# Swap by swap: a minibinder for a YopX domain protein

The target is a YopX protein domain-containing protein.

Target sequence: MDDNLKFRKWDKQAKTMSDVEVLDLRPGQTYTDNPVIMQSTGLRDVNSKEIYEGDILCTPTHYQVIMSDIDRWMDEFFEVKYSSQYGGFIVLPSNEYLSEGLYAGYDKDGFYHEYPKIVGNIYQNSELIDYV

Starting binder sequence: SPDERYHVLETIKMIRPARNVQEVVDIIGDAVSKYPDLFAGIAGRIGELIAKYANDKDALAEKLIELLKELLQ

Modelled complex:
């Protein structure tokens, strides 16, 4: 298990995502270089890609309602976020622990879902997240 | 609560692609059955909308989504 902290950064001005190699805290550094820093969760998606804070997960879900003609697959999109309230990484909007959703099977509403996969992040793919 | 918001959002998401009035009724009925306390305050209004728009899926879905959004306020 890799115990090292890993980070990536989003450069708001350049609109680029990159790995964090060196965090320079020395006095005199320019403030124009104030990126958004995202921590690795230490968990992986269905394709063994490492999941970071701010990633968007796609979870294909089978909606089948008892005694109904409803039988269709829909893609569910979740944002990965660190929560101090929960003491760990969760997904929005469900507010469930990330680690507890990394499976293929029935959810608590009785709908079957496939193993989540990373499809983007909230900075480059914000159109995938629509809570209202 | 955050869990309650999620279930309301999911109900709205399921209603949008509904193909007919019966699917809308099935979706909202399933939601109310699973989370009766969450929907208790609007259950009468749900029933009124179903009765009023029984032959108009788009109007029923639109009005139910508007009503469900009140729970998100």

All structures and binding outcomes here are computed predictions, not measurements.

## Variant 1: P2→S + E23→Q

In the modelled complex, P2→S + E23→Q binds far less favorably than the starting design, which remains the parent sequence. Binder P2 rests on target N95, while E23, in helix 2, lies against target I70 and forms a salt bridge with R72. Glutamine lacks the charge for that bridge, a plausible cost, but the variant has no reliable placement and the two effects cannot be separated.

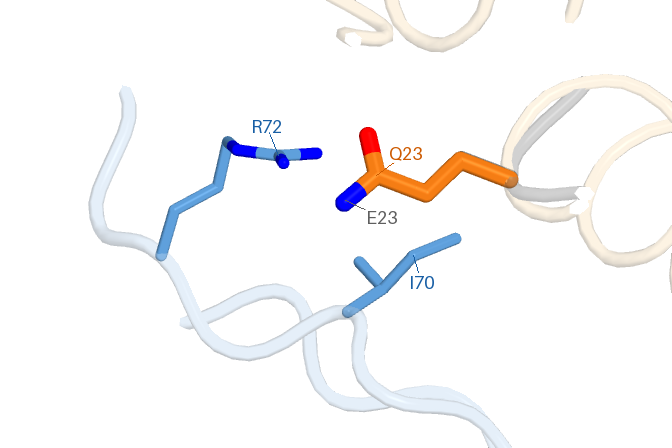
E23→Q near target I70 and R72, overlaid on the parent's pose, with the old side chain gray, the new one orange and target residues blue. Dashes in these pictures mark polar contacts in a single prediction; the discussion ignores those that don't recur across predictions.

## Variant 2: L9→M + E23→D

L9→M + E23→D is predicted to be a large impairment. Binder L9, in helix 1, ordinarily sits against target P93 and Y131. Methionine is more flexible than leucine, and aspartate keeps the charge of E23 with less reach. No convincing complex emerges to show which change matters.

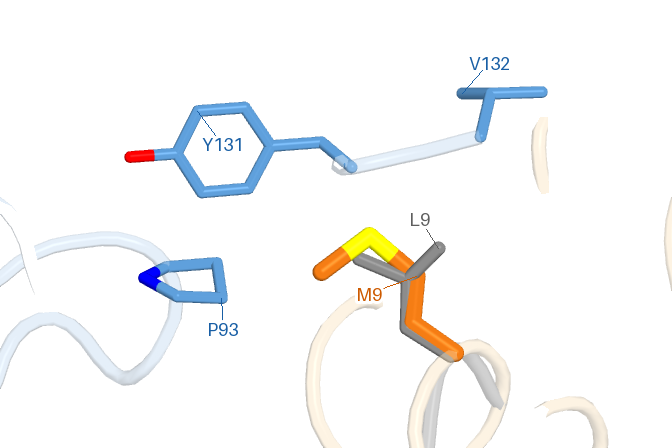
L9→M overlaid on the parent's pose, beside target P93, Y131 and V132.

## Variant 3: D26→P

The D26→P variant is expected to bind far worse. Binder D26 touches and hydrogen-bonds to target S68. Proline cannot supply that side-chain bond and, lacking a backbone NH, may also distort helix 2. Either could explain why the binder finds no clear position.

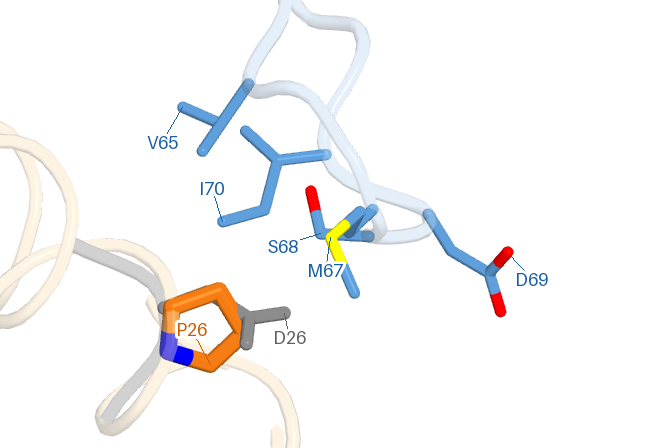
D26→P among target V65, M67, S68, D69 and I70.

## Variant 4: L9→G + E23→Q

The sequence containing L9→G + E23→Q is predicted to bind much more loosely, with no dependable docking. Glycine removes the side chain that meets target P93 and Y131 and tends to loosen helices, while glutamine again removes the charge facing target R72. Both may contribute.

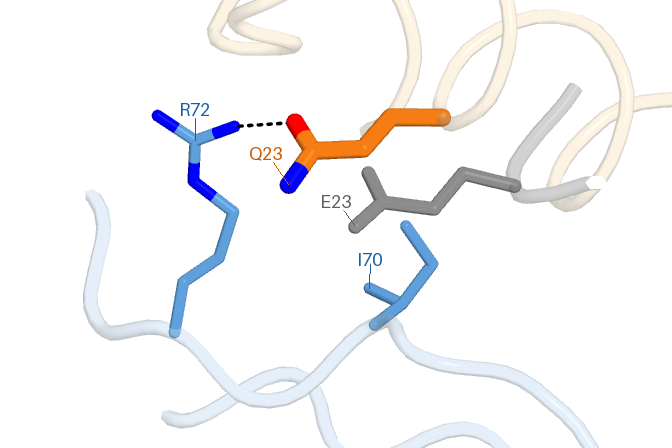
E23→Q with target I70 and R72.

## Variant 5: L9→F

With L9→F, computed affinity is higher than that of the parent sequence. The ring keeps the contact with target P93 and meets S94 and V132 in place of Y131. Elsewhere, binder D3 gains a salt bridge to target K108, and binder R5 a hydrogen bond to the target's P93 backbone.

These gains apparently outweigh the losses: binder Y6 leaves target F78 and P93, and binder K13 loses its bond to the target's D75 backbone. L9→F is carried forward.

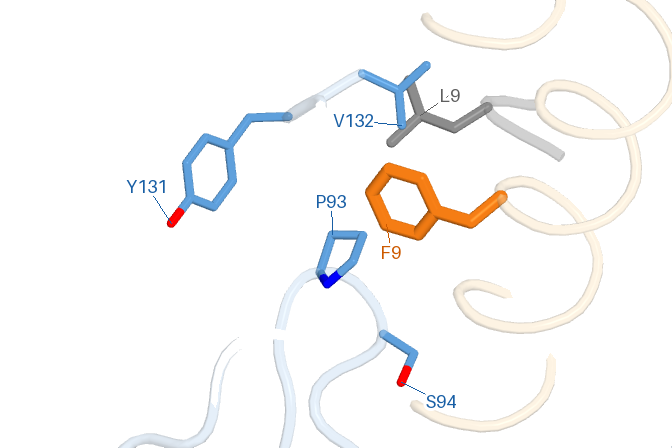
L9→F beside target P93, S94, Y131 and V132.

## Variant 6: R5→Y + M14→E + Y35→F

Applied to the parent sequence, R5→Y + M14→E + Y35→F strongly disfavors predicted binding. The swaps replace the arginine bonded to target P93, put a charge where methionine meets the rings of target Y63 and F111, and strip the hydroxyl from a loop tyrosine bonded to target D109 and the K108 backbone. Any could hurt, and the modelled complex is too uncertain to say which.

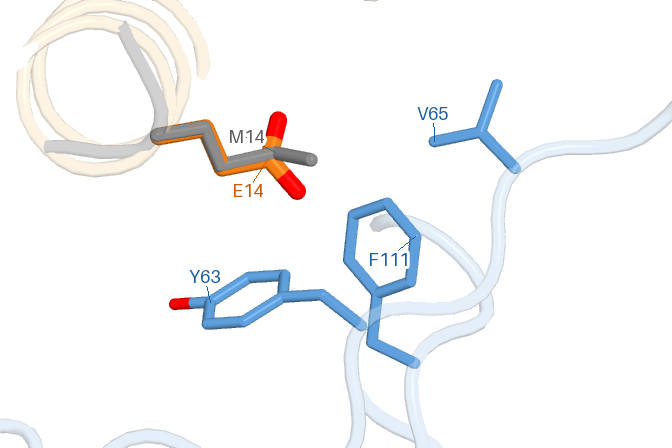
M14→E overlaid on the parent's pose, near target Y63, V65 and F111.

## Variant 7: H7→Y

In the modelled complex, H7→Y binds less favorably than the parent sequence. Tyrosine at this helix 1 position touches target K108 and D109 but lacks histidine's hydrogen bond to D109. Neighboring binder Y6 also loses its bond to target D107, suggesting that the larger ring disturbs a polar network.

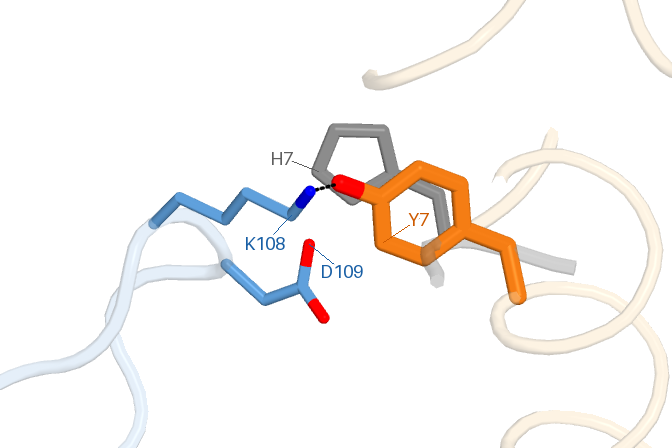
H7→Y with target K108 and D109.

## Variant 8: E23→Q

E23→Q alone is a large predicted impairment, leaving the binder without a trustworthy position. Glutamine is close to glutamate in size but neutral, so the likely cause is loss of the salt bridge to target R72. This swap could also account for variants 1 and 4, though their other swaps may have hurt too.

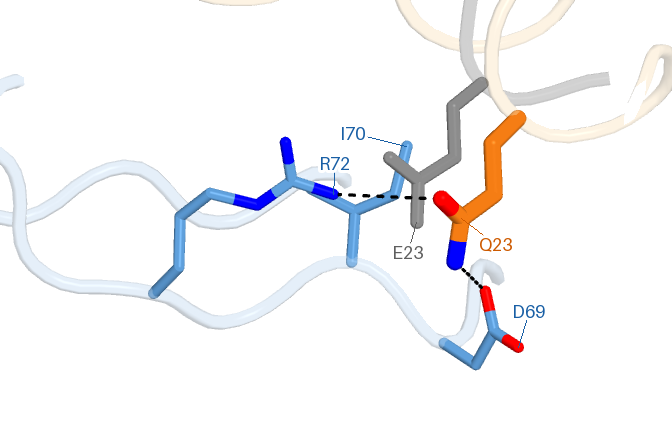
E23→Q beside target D69, I70 and R72.

## Variant 9: D26→E

The D26→E variant is expected to bind far worse. The charge is unchanged and the side chain only one methylene longer, yet no well-defined complex results. Together with the proline variant, this suggests that the hydrogen bond and fit against target S68 depend on aspartate's geometry.

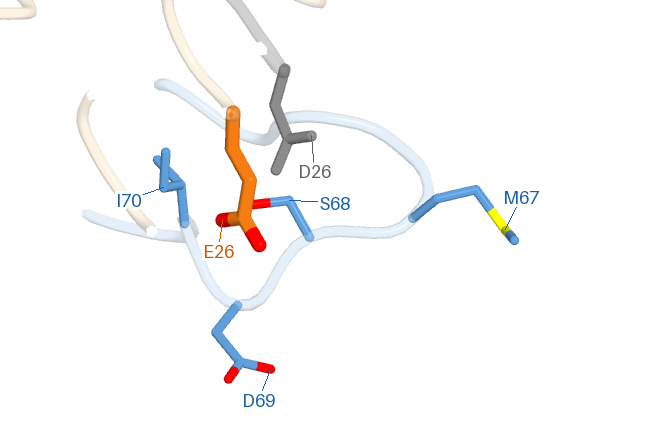
D26→E near target M67, S68, D69 and I70.

## Variant 10: I12→Q

The sequence containing I12→Q is predicted to bind much more loosely. Binder I12, in helix 1, makes a nonpolar contact with target V132, which polar glutamine would suit less well. The swap might also disturb the binder's own packing, but the variant's placement is too doubtful to tell.

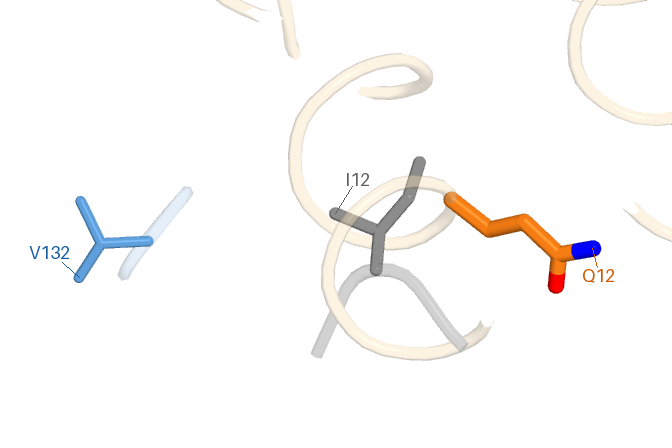
I12→Q next to target V132.

## Variant 11: Y35→F + K69→W

With Y35→F + K69→W, computed affinity is far lower, and the binding arrangement is unresolved. Phenylalanine cannot reproduce tyrosine's hydrogen bonds to target K108 and D109, while tryptophan adds bulk where helix 5 meets target V132. Y35→F also appears in variant 6, which makes it a suspect without isolating it.

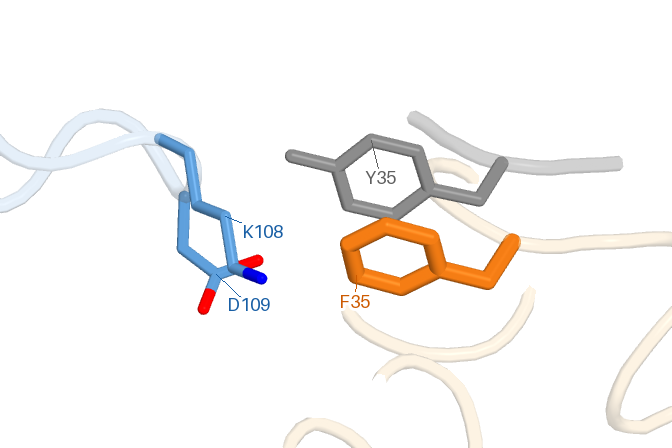
Y35→F with target K108 and D109.

## Variant 12: R5→V

Applied to the parent sequence, R5→V disfavors predicted binding. Arginine reaches the backbone of target P93, whereas the short, nonpolar valine makes no lasting contact. Binder Y6 also slips away from target E96, K108 and D109, and a new contact between binder F9 and target Y131 seems too little to compensate.

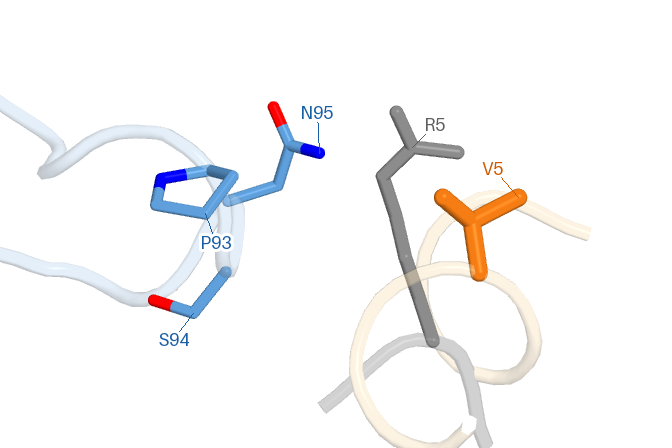
R5→V near target P93, S94 and N95.

## Variant 13: Y6→R + E10→R

In the modelled complex, Y6→R + E10→R binds more favorably than the parent sequence. Binder E10 hydrogen-bonds to target Y63 but sits close to the like charges of E76, D107 and D109. Its replacement, R10, forms salt bridges with those acids and lies against target Y63 and F111. Binder R6 gives up tyrosine's bond to target D107 and pairs with E76 and E96, while binder K13 loses its bridge to E76.

Turning repulsion into attraction along helix 1 is the likely benefit, although neither swap can take sole credit. Both join L9→F in the parent sequence.

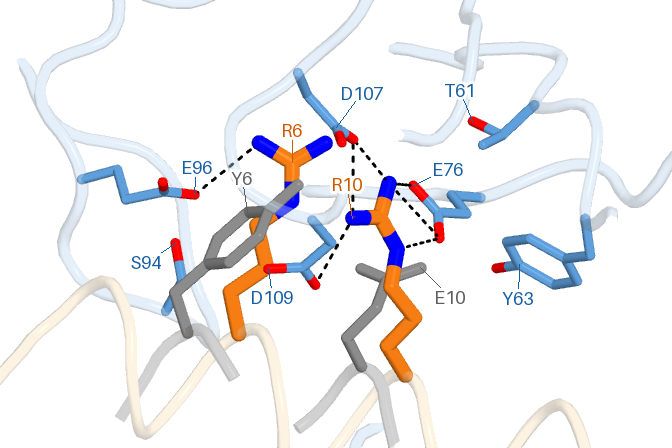
Y6→R + E10→R among target T61, Y63, E76, S94, E96, D107 and D109.

## Variant 14: P17→M

P17→M is a predicted improvement. Proline, late in helix 1, touches only target M74, whereas methionine keeps that contact and extends to Y63. Binder R19 also settles against target R72. A longer nonpolar side chain probably covers this surface better, and removing proline may help the helix. The swap is kept.

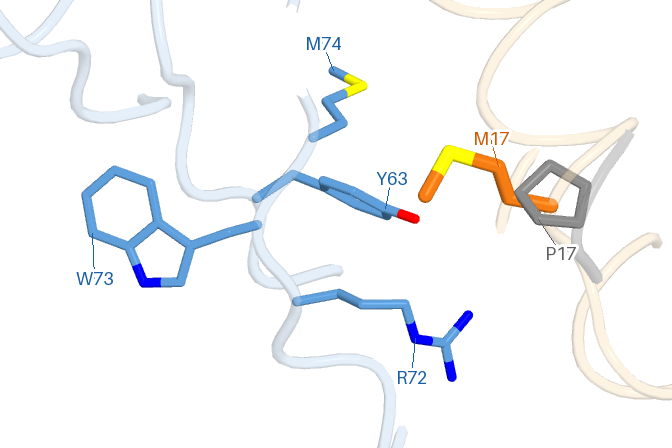
P17→M beside target Y63, R72, W73 and M74.

## Variant 15: F9→L + M14→A + Y35→R

The F9→L + M14→A + Y35→R variant is expected to bind better. In the binder's loop, R35 replaces a hydrogen bond to target D109 with a salt bridge. The small A14 still meets target Y63 and M74 but no longer F111, and the restored L9 touches target P93, S94 and V132.

Binder R6 gains contact with target F78, while binder H7, R10 and K34 lose polar links to target D109. Arginine plausibly suits this acidic spot, but the gain belongs to the combination and does not show that leucine beats phenylalanine. All three swaps are carried forward.

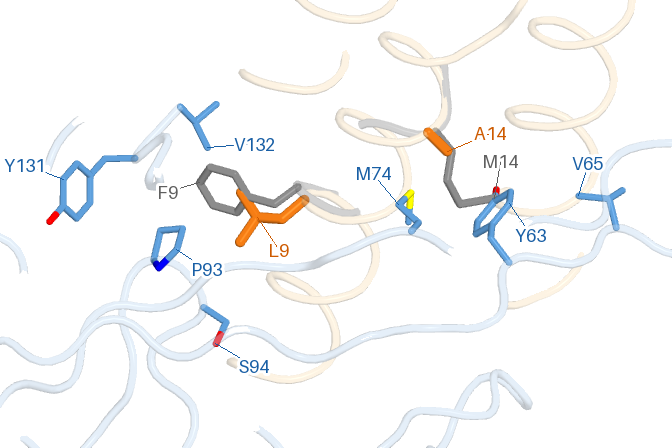
F9→L + M14→A with target Y63, V65, M74, P93, S94, Y131 and V132.

## Variant 16: E23→D

The sequence containing E23→D is predicted to bind about as tightly as the parent sequence, which stays unchanged. Aspartate preserves the contact with target I70 and the bridge to R72, and binder R19 gains a bridge to target D69. Charge therefore seems to matter more here than length. That casts suspicion on L9→M in variant 2, although the parent sequence there is different.

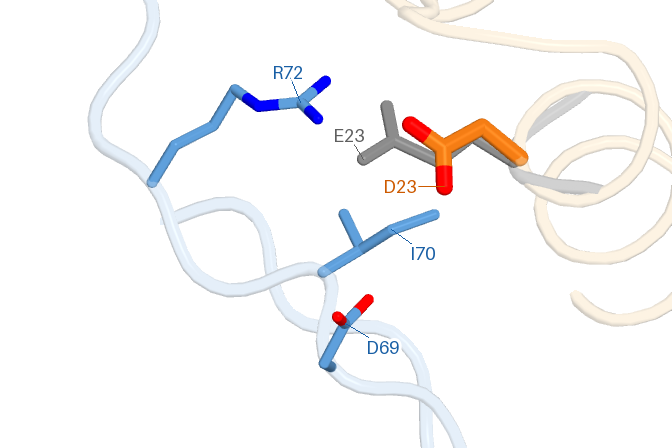
E23→D beside target D69, I70 and R72.

## What this target wants from a binder

The best design is variant 15, predicted to bind far better than the start and with a confidently modelled interface. It carries Y6→R + E10→R + M14→A + P17→M + Y35→R, with position 9 back at leucine.

Final binder sequence: SPDERRHVLRTIKAIRMARNVQEVVDIIGDAVSKRPDLFAGIAGRIGELIAKYANDKDALAEKLIELLKELLQ

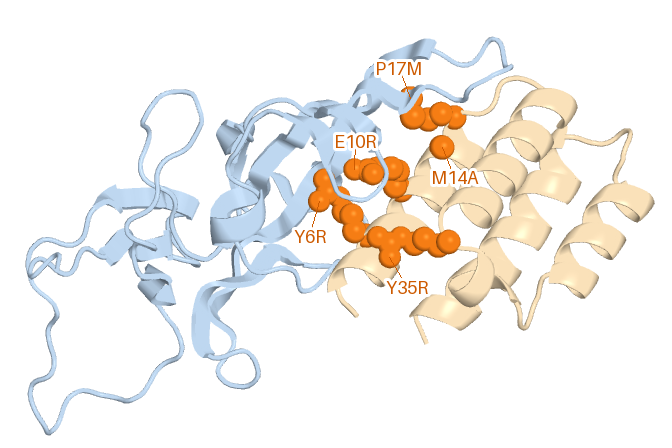
The whole final complex, with the target pale blue, the binder pale orange and side chains that differ from the start as orange spheres.

The predictions favor positive charge facing the target's acidic E76, E96, D107 and D109, supplied by arginines at binder positions 6, 10 and 35. They also favor nonpolar side chains along helix 1: leucine or phenylalanine at 9 against target P93 and V132, isoleucine at 12, and alanine at 14 with methionine at 17 over the target's Y63 and M74 patch. In helix 2, they favor an acid at 23 for target R72 and aspartate at 26 for target S68.

The same predictions argue against neutralizing binder position 23, placing glutamate or proline at 26, making 12 polar, shortening R5 to valine, or enlarging H7 to tyrosine. Glycine or methionine at 9, glutamate at 14 and phenylalanine at 35 also deserve caution, though they appear only alongside other swaps.